User: The target is a LexA repressor DNA-binding domain-containing protein from an unclassified Microbacterium, possibly just one domain of it, and the binder is a nanobody. How does the starting design sit?

Target: MTARARNTDPSTSHEAAAVAESSVAASQRAVLDILHEALMPLTDEEIVGYLRGQFSPSRVRTARGELQAQGLVEYAGTVKPPGKRTSCRTWIAKADVA

Starting nanobody: QVQLVESGGGSVQPGESLRLSCQASGRTFSTYGMAWYRQAPGKQRELVARILSSGNTLYGDSAWGRFTISRDNTRNTVYLQMTSLNVEDTAVYYCNGLIPGRTPGRIDGNYWGRGTQVTVSS

Backbone model:
């Protein structure tokens, strides 16, 4: 980064990247904790709701997808929430096999 | 078997506040997921608020900004503080308790109270 972007402030670029990585890790941990504690499958909208004020809706949905790709979260079927015309996918934390 | 007993319902005027309580039996209340639901005549039961064992909360659209769910694990009690009440909040309010199982996303028990009536009228 700094060697290729000499005119940009390298410490600022490093700080932004570190903050972004920290936010990604923090959001993934938060989503996983919510799913462990929920005691029911949750839609992305519900996970977003639990984490309102902590992470943006888009960051939460992305974190859920990242956790799914890591094998920590899995699809748990669909529900039709009250007042919605279509079904929504639900998610659970994958069972601990250890 | 878990028993859930709601209290605090009643009749109020629009704009007033009301606090509901739900006391749960059992020694492991601190692990329960607790919630308030409501059902108005002719409508489906809808989520008002949930509170996880960690204290994280989720609110339904109708409750957001006006209602606050909280829990007191030493008294085995969950509360719903309702403010800025309007006539559309008239319903029977039900306490719900989910008891954790071993597997994430699974429960060992799902219990409901008998409900408490809230009526908002001028």
């Amino acid at each position: 980064m700094t060697a290729r972007a000499r005119n940009t402030d390298p410490s600022t670029s490093h700080e932004a990247a570190a903050v972004a990585e920290s936010s990604v890790a923090a959001s993934q941990r938060a989503v996983l904790d919510i799913l462990h504690e929920a005691l029911m499958p949750l839609t992305d909208e519900e996970i977003v709701g639990y984490l309102r004020g902590q992470f943006s809706p888009s960051r939460v949905r992305t974190a859920r997808g990242e956790l799914q790709a890591q094998g920590l979260v899995e699809y748990a079927g669909t529900v039709k929430p009250p007042g919605k015309r279509t079904s929504c996918r639900t998610w659970i934390a994958k069972a601990d096999v250890a | 078997q878990v028993q859930l007993v709601e209290s605090g319902g009643g009749s109020v005027q629009p704009g007033e506040s009301l606090r509901l309580s739900c006391q749960a039996s059992g020694r492991t209340f601190s692990t329960y997921g607790m919630a308030w639901y409501r059902q108005a005549p002719g409508k489906q039961r809808e989520l008002v608020a949930r509170i996880l064992s960690s204290g994280n909360t989720l609110y339904g659209d109708s409750a957001w900004g006006r209602f606050t769910i909280s829990r007191d694990n030493t008294r085995n009690t969950v509360y719903l503080q309702m403010t800025s009440l309007n006539v559309e909040d008239t319903a029977v309010y039900y306490c719900n308790g989910l008891i954790p199982g071993r597997t994430p996303g699974r429960i060992d028990g799902n219990y409901w109270g008998r409900g408490t009536q809230v009526t908002v009228s001028s």

Model: Structures and outcomes here are all predictions, with no measured affinity behind them. Numbering runs sequentially along each chain, without an antibody scheme.

The binder's CDR2 lies against target helices. Its Arg50 forms a salt bridge with target Glu46, its Ser54 hydrogen-bonds to target Glu37, and its Leu52, Asn56 and Leu58 pack alongside. From CDR3, Leu98, Pro100 and Ile107 gather around Leu39 in a target loop, while framework Trp64 rests on target Arg52.

User: Binder Arg106, in CDR3, only grazes target Leu39. What does Arg106 to Tyr do?

Model: The swap is computed to be neutral, so the starting design remains the running best. The tyrosine finds no lasting contact, which suggests that this position contributes little to the interface.

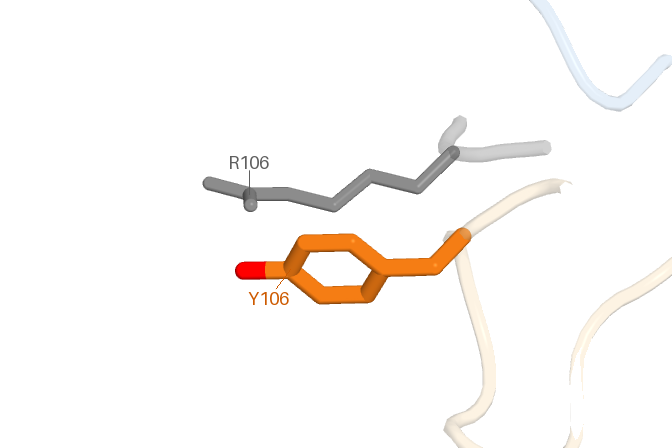
Binder Arg106 to Tyr, with the old side chain gray and the new one orange; target residues are blue in close-ups, but none is near enough to draw here. Here and below, any dashes link polar atoms that lie close in one sampled model; a bond that most other predictions lack is treated as absent in the text.

User: Ile99, also in CDR3, just brushes target Leu39. How about Ile99 to Pro?

Model: That is computed to be strongly unfavorable. The variant cannot be placed reliably on the target. So faint a contact hardly explains this, but proline restricts the backbone and removes an amide hydrogen, which may distort the loop carrying binder Leu98 and Pro100.

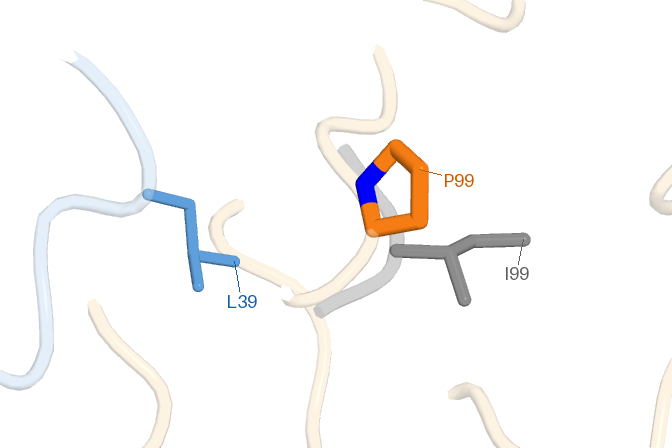
Binder Ile99 to Pro beside target Leu39, with the variant laid onto the earlier pose.

User: In CDR2, Arg50 pairs with target Glu46 and lies against target Met40 and Tyr50. What about Arg50 to His?

Model: Histidine is computed to be unfavorable by a wide margin, and no dependable binding arrangement emerges. Being shorter and mostly uncharged, it probably cannot replace arginine's salt bridge.

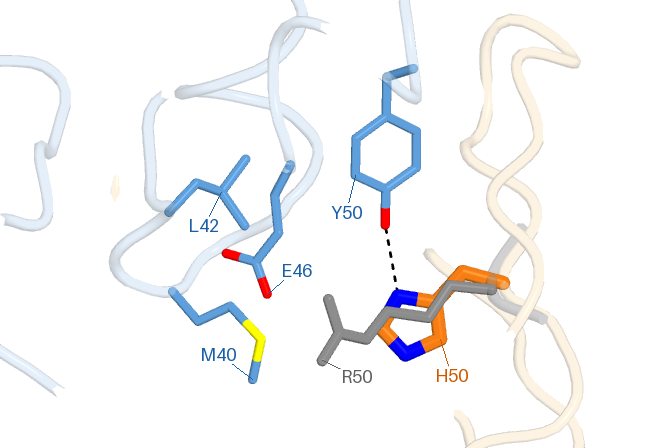
Binder Arg50 to His, with target Met40, Leu42, Glu46 and Tyr50.

User: Leu98 in CDR3 rests on target Leu39. How does Leu98 to Phe fare?

Model: It is computed to be very unfavorable. The binder shifts, and the ring meets target Met40 instead. Binder Pro100 also reaches Met40 and binder Ser54 settles against target Glu37, while binder Arg50 loses its Met40 contact. The ring may be too bulky for the original fit.

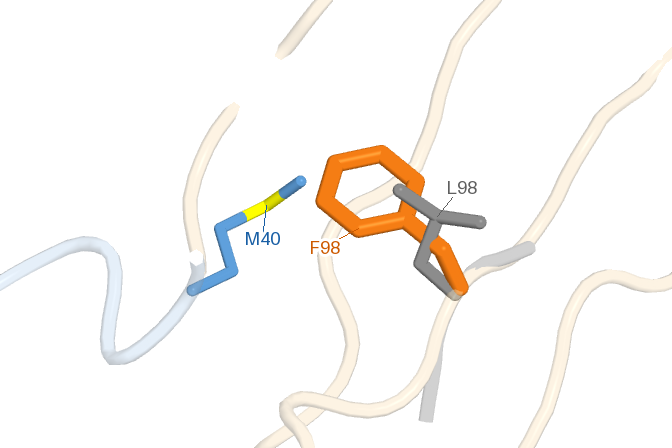
Binder Leu98 to Phe near target Met40, with the old binder laid onto the new pose.

User: And Leu98 to Ile, at that same contact with target Leu39?

Model: This one is computed to be unfavorable, though less severely. Isoleucine touches both target Leu39 and Met40, so the contacts alone don't explain the drop. Together with phenylalanine, it suggests that leucine's shape matters as well as its hydrophobicity.

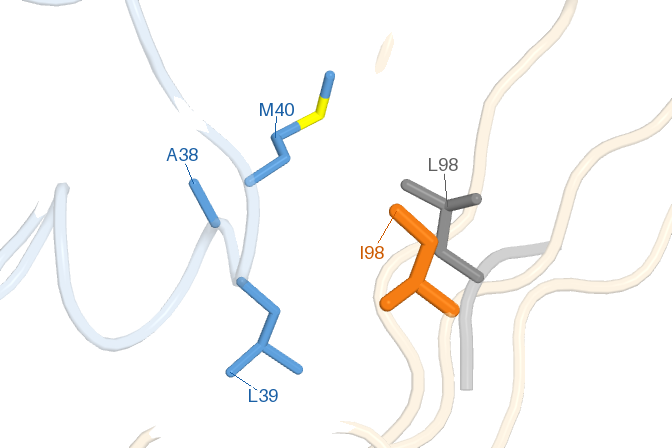
Binder Leu98 to Ile, with target Ala38, Leu39 and Met40.

User: Asn56 in CDR2 sits against Ile34 on a target helix. What happens with Asn56 to Arg?

Model: The swap is computed to be favorable, and this variant becomes the running best. Arginine keeps the Ile34 contact and adds a hydrogen bond to target Gln54. Its long stem can probably cover the hydrophobic residue while its tip reaches a polar partner.

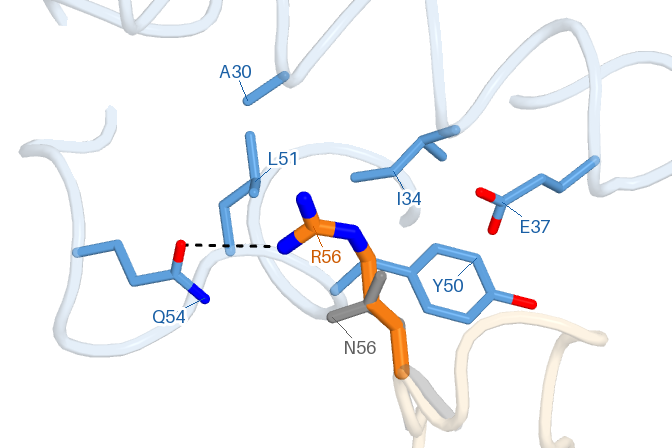
Binder Asn56 to Arg, with target Ala30, Ile34, Glu37, Tyr50, Leu51 and Gln54.

User: With Arg56 carried forward, consider Pro100 to Phe. That CDR3 proline leans on target Leu39.

Model: The result is computed to be heavily unfavorable, with no trustworthy placement for the binder. Phenylalanine may crowd the target loop, and it gives up the backbone constraint that proline supplies.

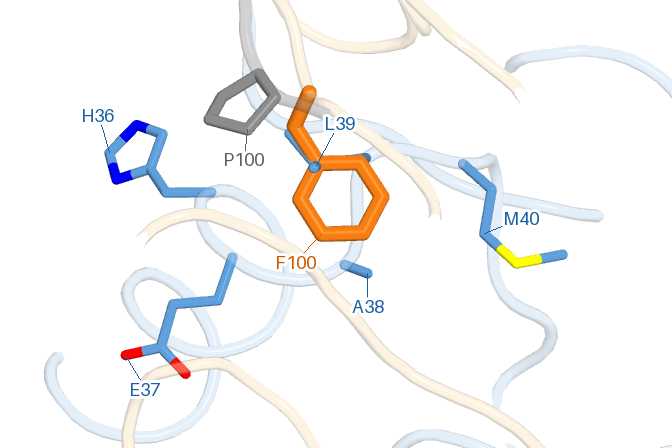
Binder Pro100 to Phe, laid onto the earlier pose, with target His36, Glu37, Ala38, Leu39 and Met40.

User: Leu58 in CDR2 covers target Glu46, Gly49 and Tyr50. What does Leu58 to Asn give?

Model: It is computed to make little difference, so the running best keeps leucine. Asparagine still lies on Gly49 and Tyr50 and hydrogen-bonds to the backbone of Glu46, while binder Arg50 picks up contact with target Tyr50. A similar outline and the new bond may offset the lost hydrophobic surface.

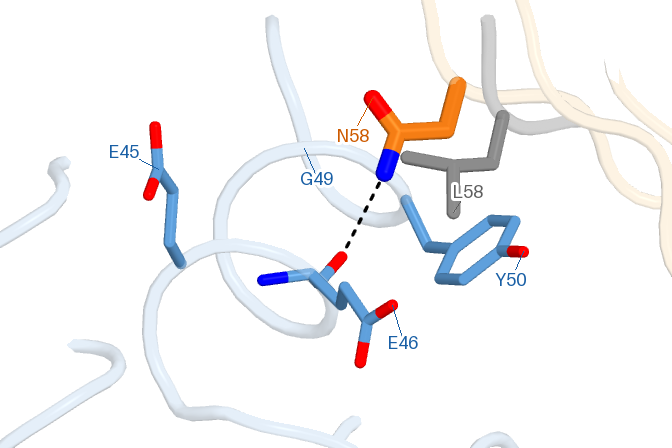
Binder Leu58 to Asn, with target Glu45, Glu46, Gly49 and Tyr50.

User: Ser53 in CDR2 makes only glancing contact with target Glu37. What about Ser53 to Gly?

Model: This is computed to be essentially neutral, and the running best is unchanged. Glycine has no persistent contact with the target, and the serine apparently offers little to lose.

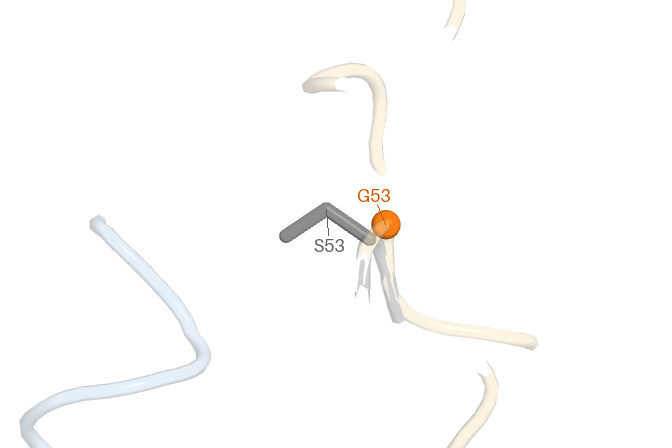
Binder Ser53 to Gly, with the old binder laid onto the new pose and no target residue close enough to draw.

User: Its neighbor Ser54 hydrogen-bonds to target Glu37. How does Ser54 to Asn come out?

Model: It is computed to be sharply unfavorable. The binder adopts a different pose, in which the asparagine bonds to target Glu46 instead. The small hydroxyl probably meets Glu37 at a distance and angle that the larger amide cannot match.

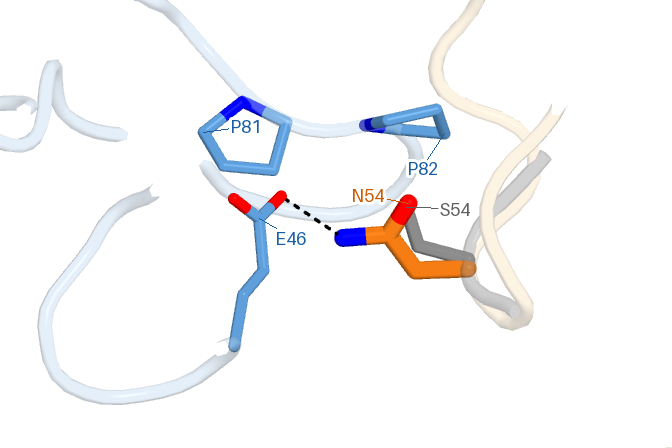
Binder Ser54 to Asn, with target Glu46, Pro81 and Pro82 and the old binder laid onto the new pose.

User: Back at binder Leu58, over target Glu46, Gly49 and Tyr50, what does Leu58 to Val do?

Model: Valine is computed to be highly unfavorable, leaving the binder's position uncertain. Leucine and asparagine both branch one carbon farther from the backbone than valine does, so reach and shape seem to count for more here than hydrophobicity.

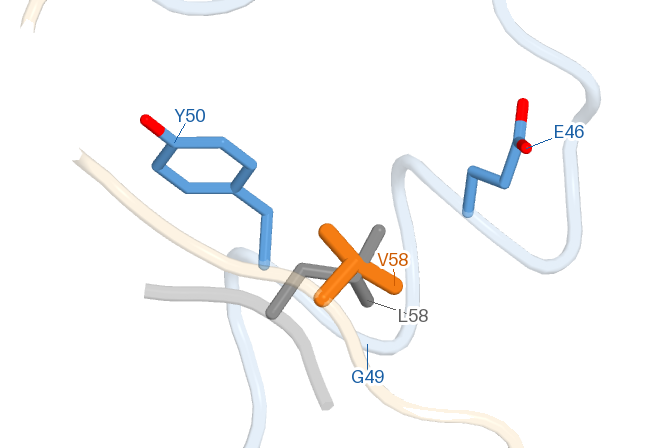
Binder Leu58 to Val, with target Glu46, Gly49 and Tyr50.

User: In the running best, CDR2's Leu52 nestles among target Ile34, Glu37, Ala38 and Tyr50. What about Leu52 to Gly?

Model: Removing that side chain is computed to be severely unfavorable. No convincing complex results, likely because glycine leaves a hollow between the target helices and loosens the binder's loop.

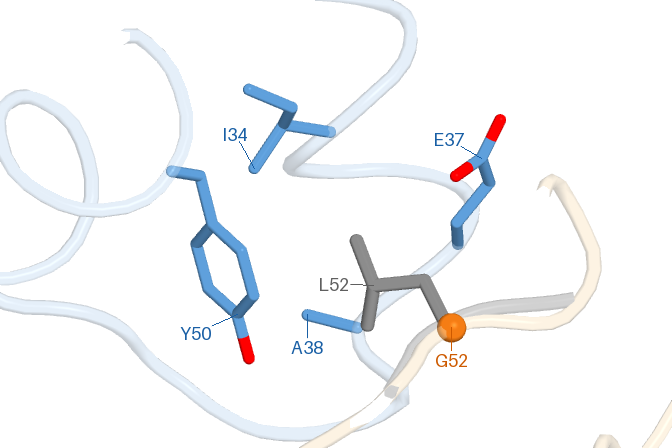
Binder Leu52 to Gly, laid onto the earlier pose, with target Ile34, Glu37, Ala38 and Tyr50.

User: Binder Arg56 lies on target Ile34 and bonds to target Gln54. How does Arg56 to Leu compare?

Model: It is computed to be unfavorable, so arginine stays. Leucine retains the Ile34 contact but cannot make the hydrogen bond. Since asparagine also trails arginine, the position seems to reward length combined with a polar, charged tip.

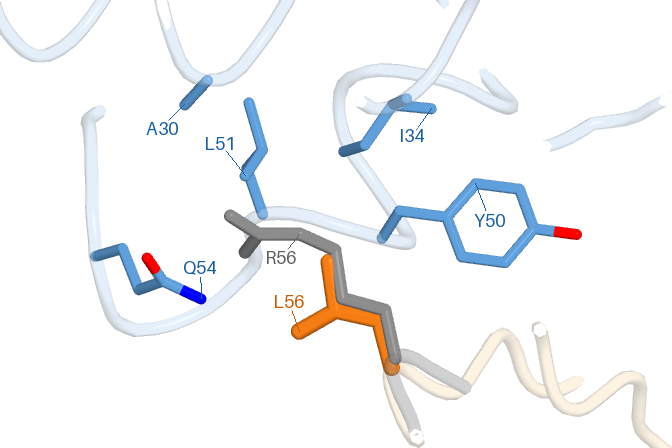
Binder Arg56 to Leu, with target Ala30, Ile34, Tyr50, Leu51 and Gln54.

User: What about binder Leu52 to Phe, in that niche among target Ile34, Glu37, Ala38 and Tyr50?

Model: The ring is computed to be strongly unfavorable, and the variant has no reliable pose. With glycine also faring badly, the space appears to need filling but to have little room to spare.

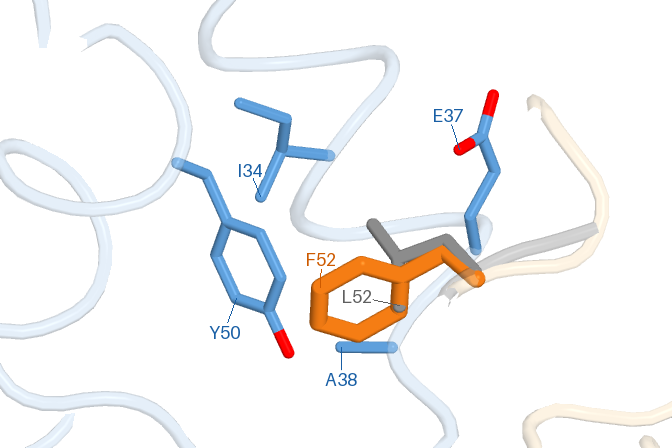
Binder Leu52 to Phe, laid onto the earlier pose, with target Ile34, Glu37, Ala38 and Tyr50.

User: Returning to binder Ser53 and its faint contact with target Glu37, what does Ser53 to Asn do?

Model: Asparagine is computed to be favorable, and it joins Arg56 in a new running best. It hydrogen-bonds to the target backbone at Glu37 and Leu39 and rests against Leu39. New contacts also form between binder Thr31 and target Leu39, binder Leu52 and target Leu42, and binder Arg56 and target Tyr50. The amide probably reaches backbone groups that serine and glycine cannot, seating the binder more snugly.

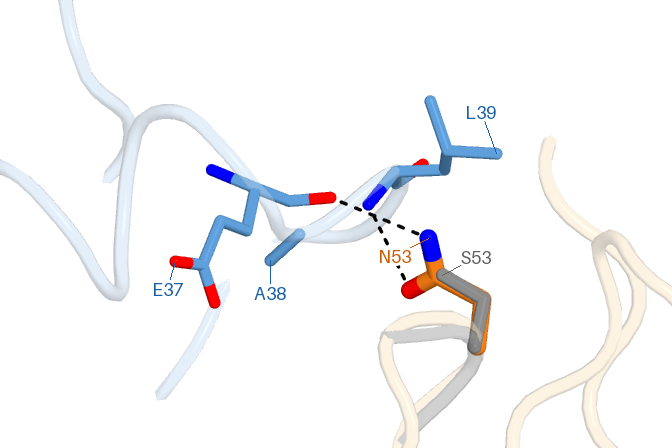
Binder Ser53 to Asn, with target Glu37, Ala38 and Leu39 and the old binder laid onto the new pose.

User: Binder Pro100 now touches both target Leu39 and Met40. What happens with Pro100 to Gly?

Model: That swap is computed to be very unfavorable. Glycine holds no stable contact. Binder Tyr32 meets target Leu39 and binder Gln44 meets target Gly83, but binder Thr31 leaves target Leu39, binder Leu52 leaves target Leu42, and binder Asn53 loses its bond to the target's Glu37 backbone. Losing proline's packing and stiffness seems to unsettle the other loops too.

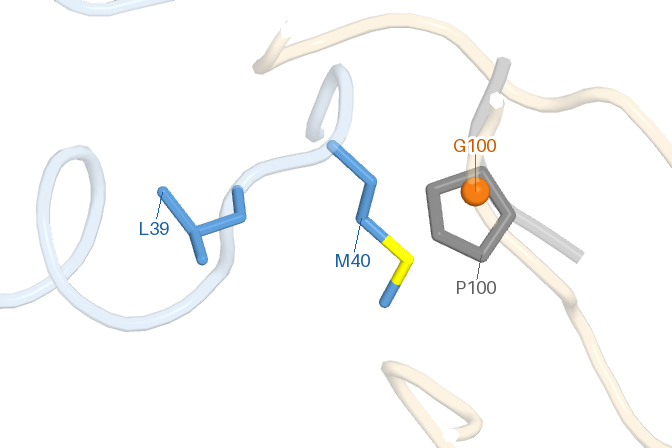
Binder Pro100 to Gly, with target Leu39 and Met40.

User: And binder Pro100 to Arg, against the same Leu39 and Met40?

Model: Arginine too is computed to be unfavorable by a large margin. It touches Leu39 but not Met40. Binder Arg50 gains contact with target Met40 and binder Arg56 with target Glu37, yet the binder's Thr31, Leu52 and Asn53 suffer the same losses as with glycine. Aromatic, tiny and charged replacements all fall short, which points to proline's compact, rigid ring.

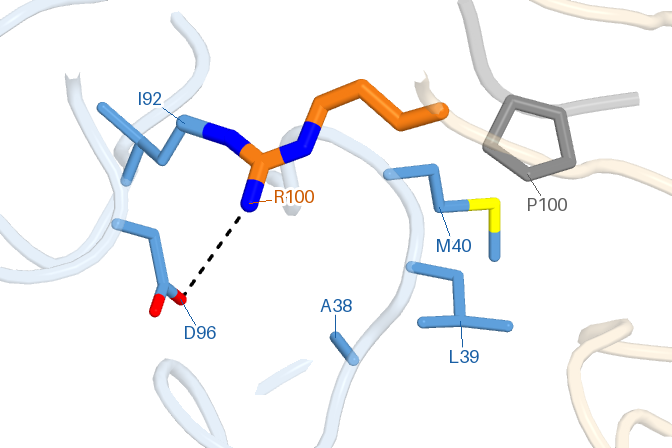
Binder Pro100 to Arg, with target Ala38, Leu39, Met40, Ile92 and Asp96.

User: Binder Leu52 now sits against target Ala38, Leu42 and Tyr50. How does Leu52 to Thr fare?

Model: Threonine is computed to be deeply unfavorable. The pose shifts, with the threonine bonding to target Glu37 and lying against it and Tyr50. Binder Arg50 gains target Met40, but binder Thr31 loses target Leu39, binder Tyr37 loses target Pro82, and binder Asn53 loses its bond to the target's Glu37 backbone. A hydrogen bond apparently cannot replace a well-fitted hydrophobic side chain here.

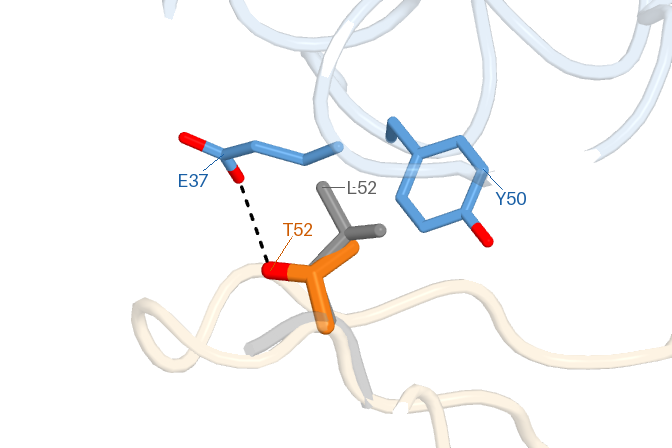
Binder Leu52 to Thr, with target Glu37 and Tyr50 and the old binder laid onto the new pose.

User: Which design comes out best overall?

Model: The one carrying Asn56 to Arg and Ser53 to Asn. It is computed to be far more favorable than the start, and its interface is predicted with confidence.

Final nanobody: QVQLVESGGGSVQPGESLRLSCQASGRTFSTYGMAWYRQAPGKQRELVARILNSGRTLYGDSAWGRFTISRDNTRNTVYLQMTSLNVEDTAVYYCNGLIPGRTPGRIDGNYWGRGTQVTVSS

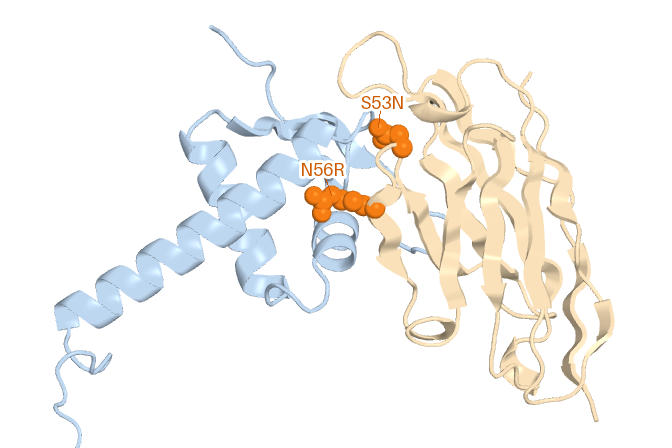
The whole final complex, with the target pale blue, the binder pale orange and the side chains that differ from the start as orange spheres.

User: So what does this target want from a binder?

Model: The predictions favor a CDR2 closely fitted to the target helices. The binder's Arg50 supplies a long positive side chain for target Glu46, its Leu52 fills the hydrophobic niche at target Ala38, Leu42 and Tyr50, its Asn53 bonds to the target backbone, and its Ser54 offers a small hydroxyl to target Glu37. Binder Arg56 spans target Ile34 and Tyr50 and, in the final design, forms a salt bridge with Glu37. Binder position 58 accepts leucine or asparagine over target Gly49 and Tyr50.

At the target loop from Leu39 to Pro41, they favor the compact hydrophobic packing of CDR3's Leu98 and Pro100, with Ile107 alongside. Framework contacts, untested by swaps, complete the interface: binder Asp61 and Trp64 meet target Arg52, and binder Tyr37 and Trp112 meet target Pro82.

On the binder, the predictions argue against phenylalanine at 52, 98 or 100, side chains that branch next to the backbone at 52, 58 or 98, glycine at 52 or 100, arginine at 100 and proline at 99. They also disfavor shortening either CDR2 arginine or enlarging Ser54 to asparagine.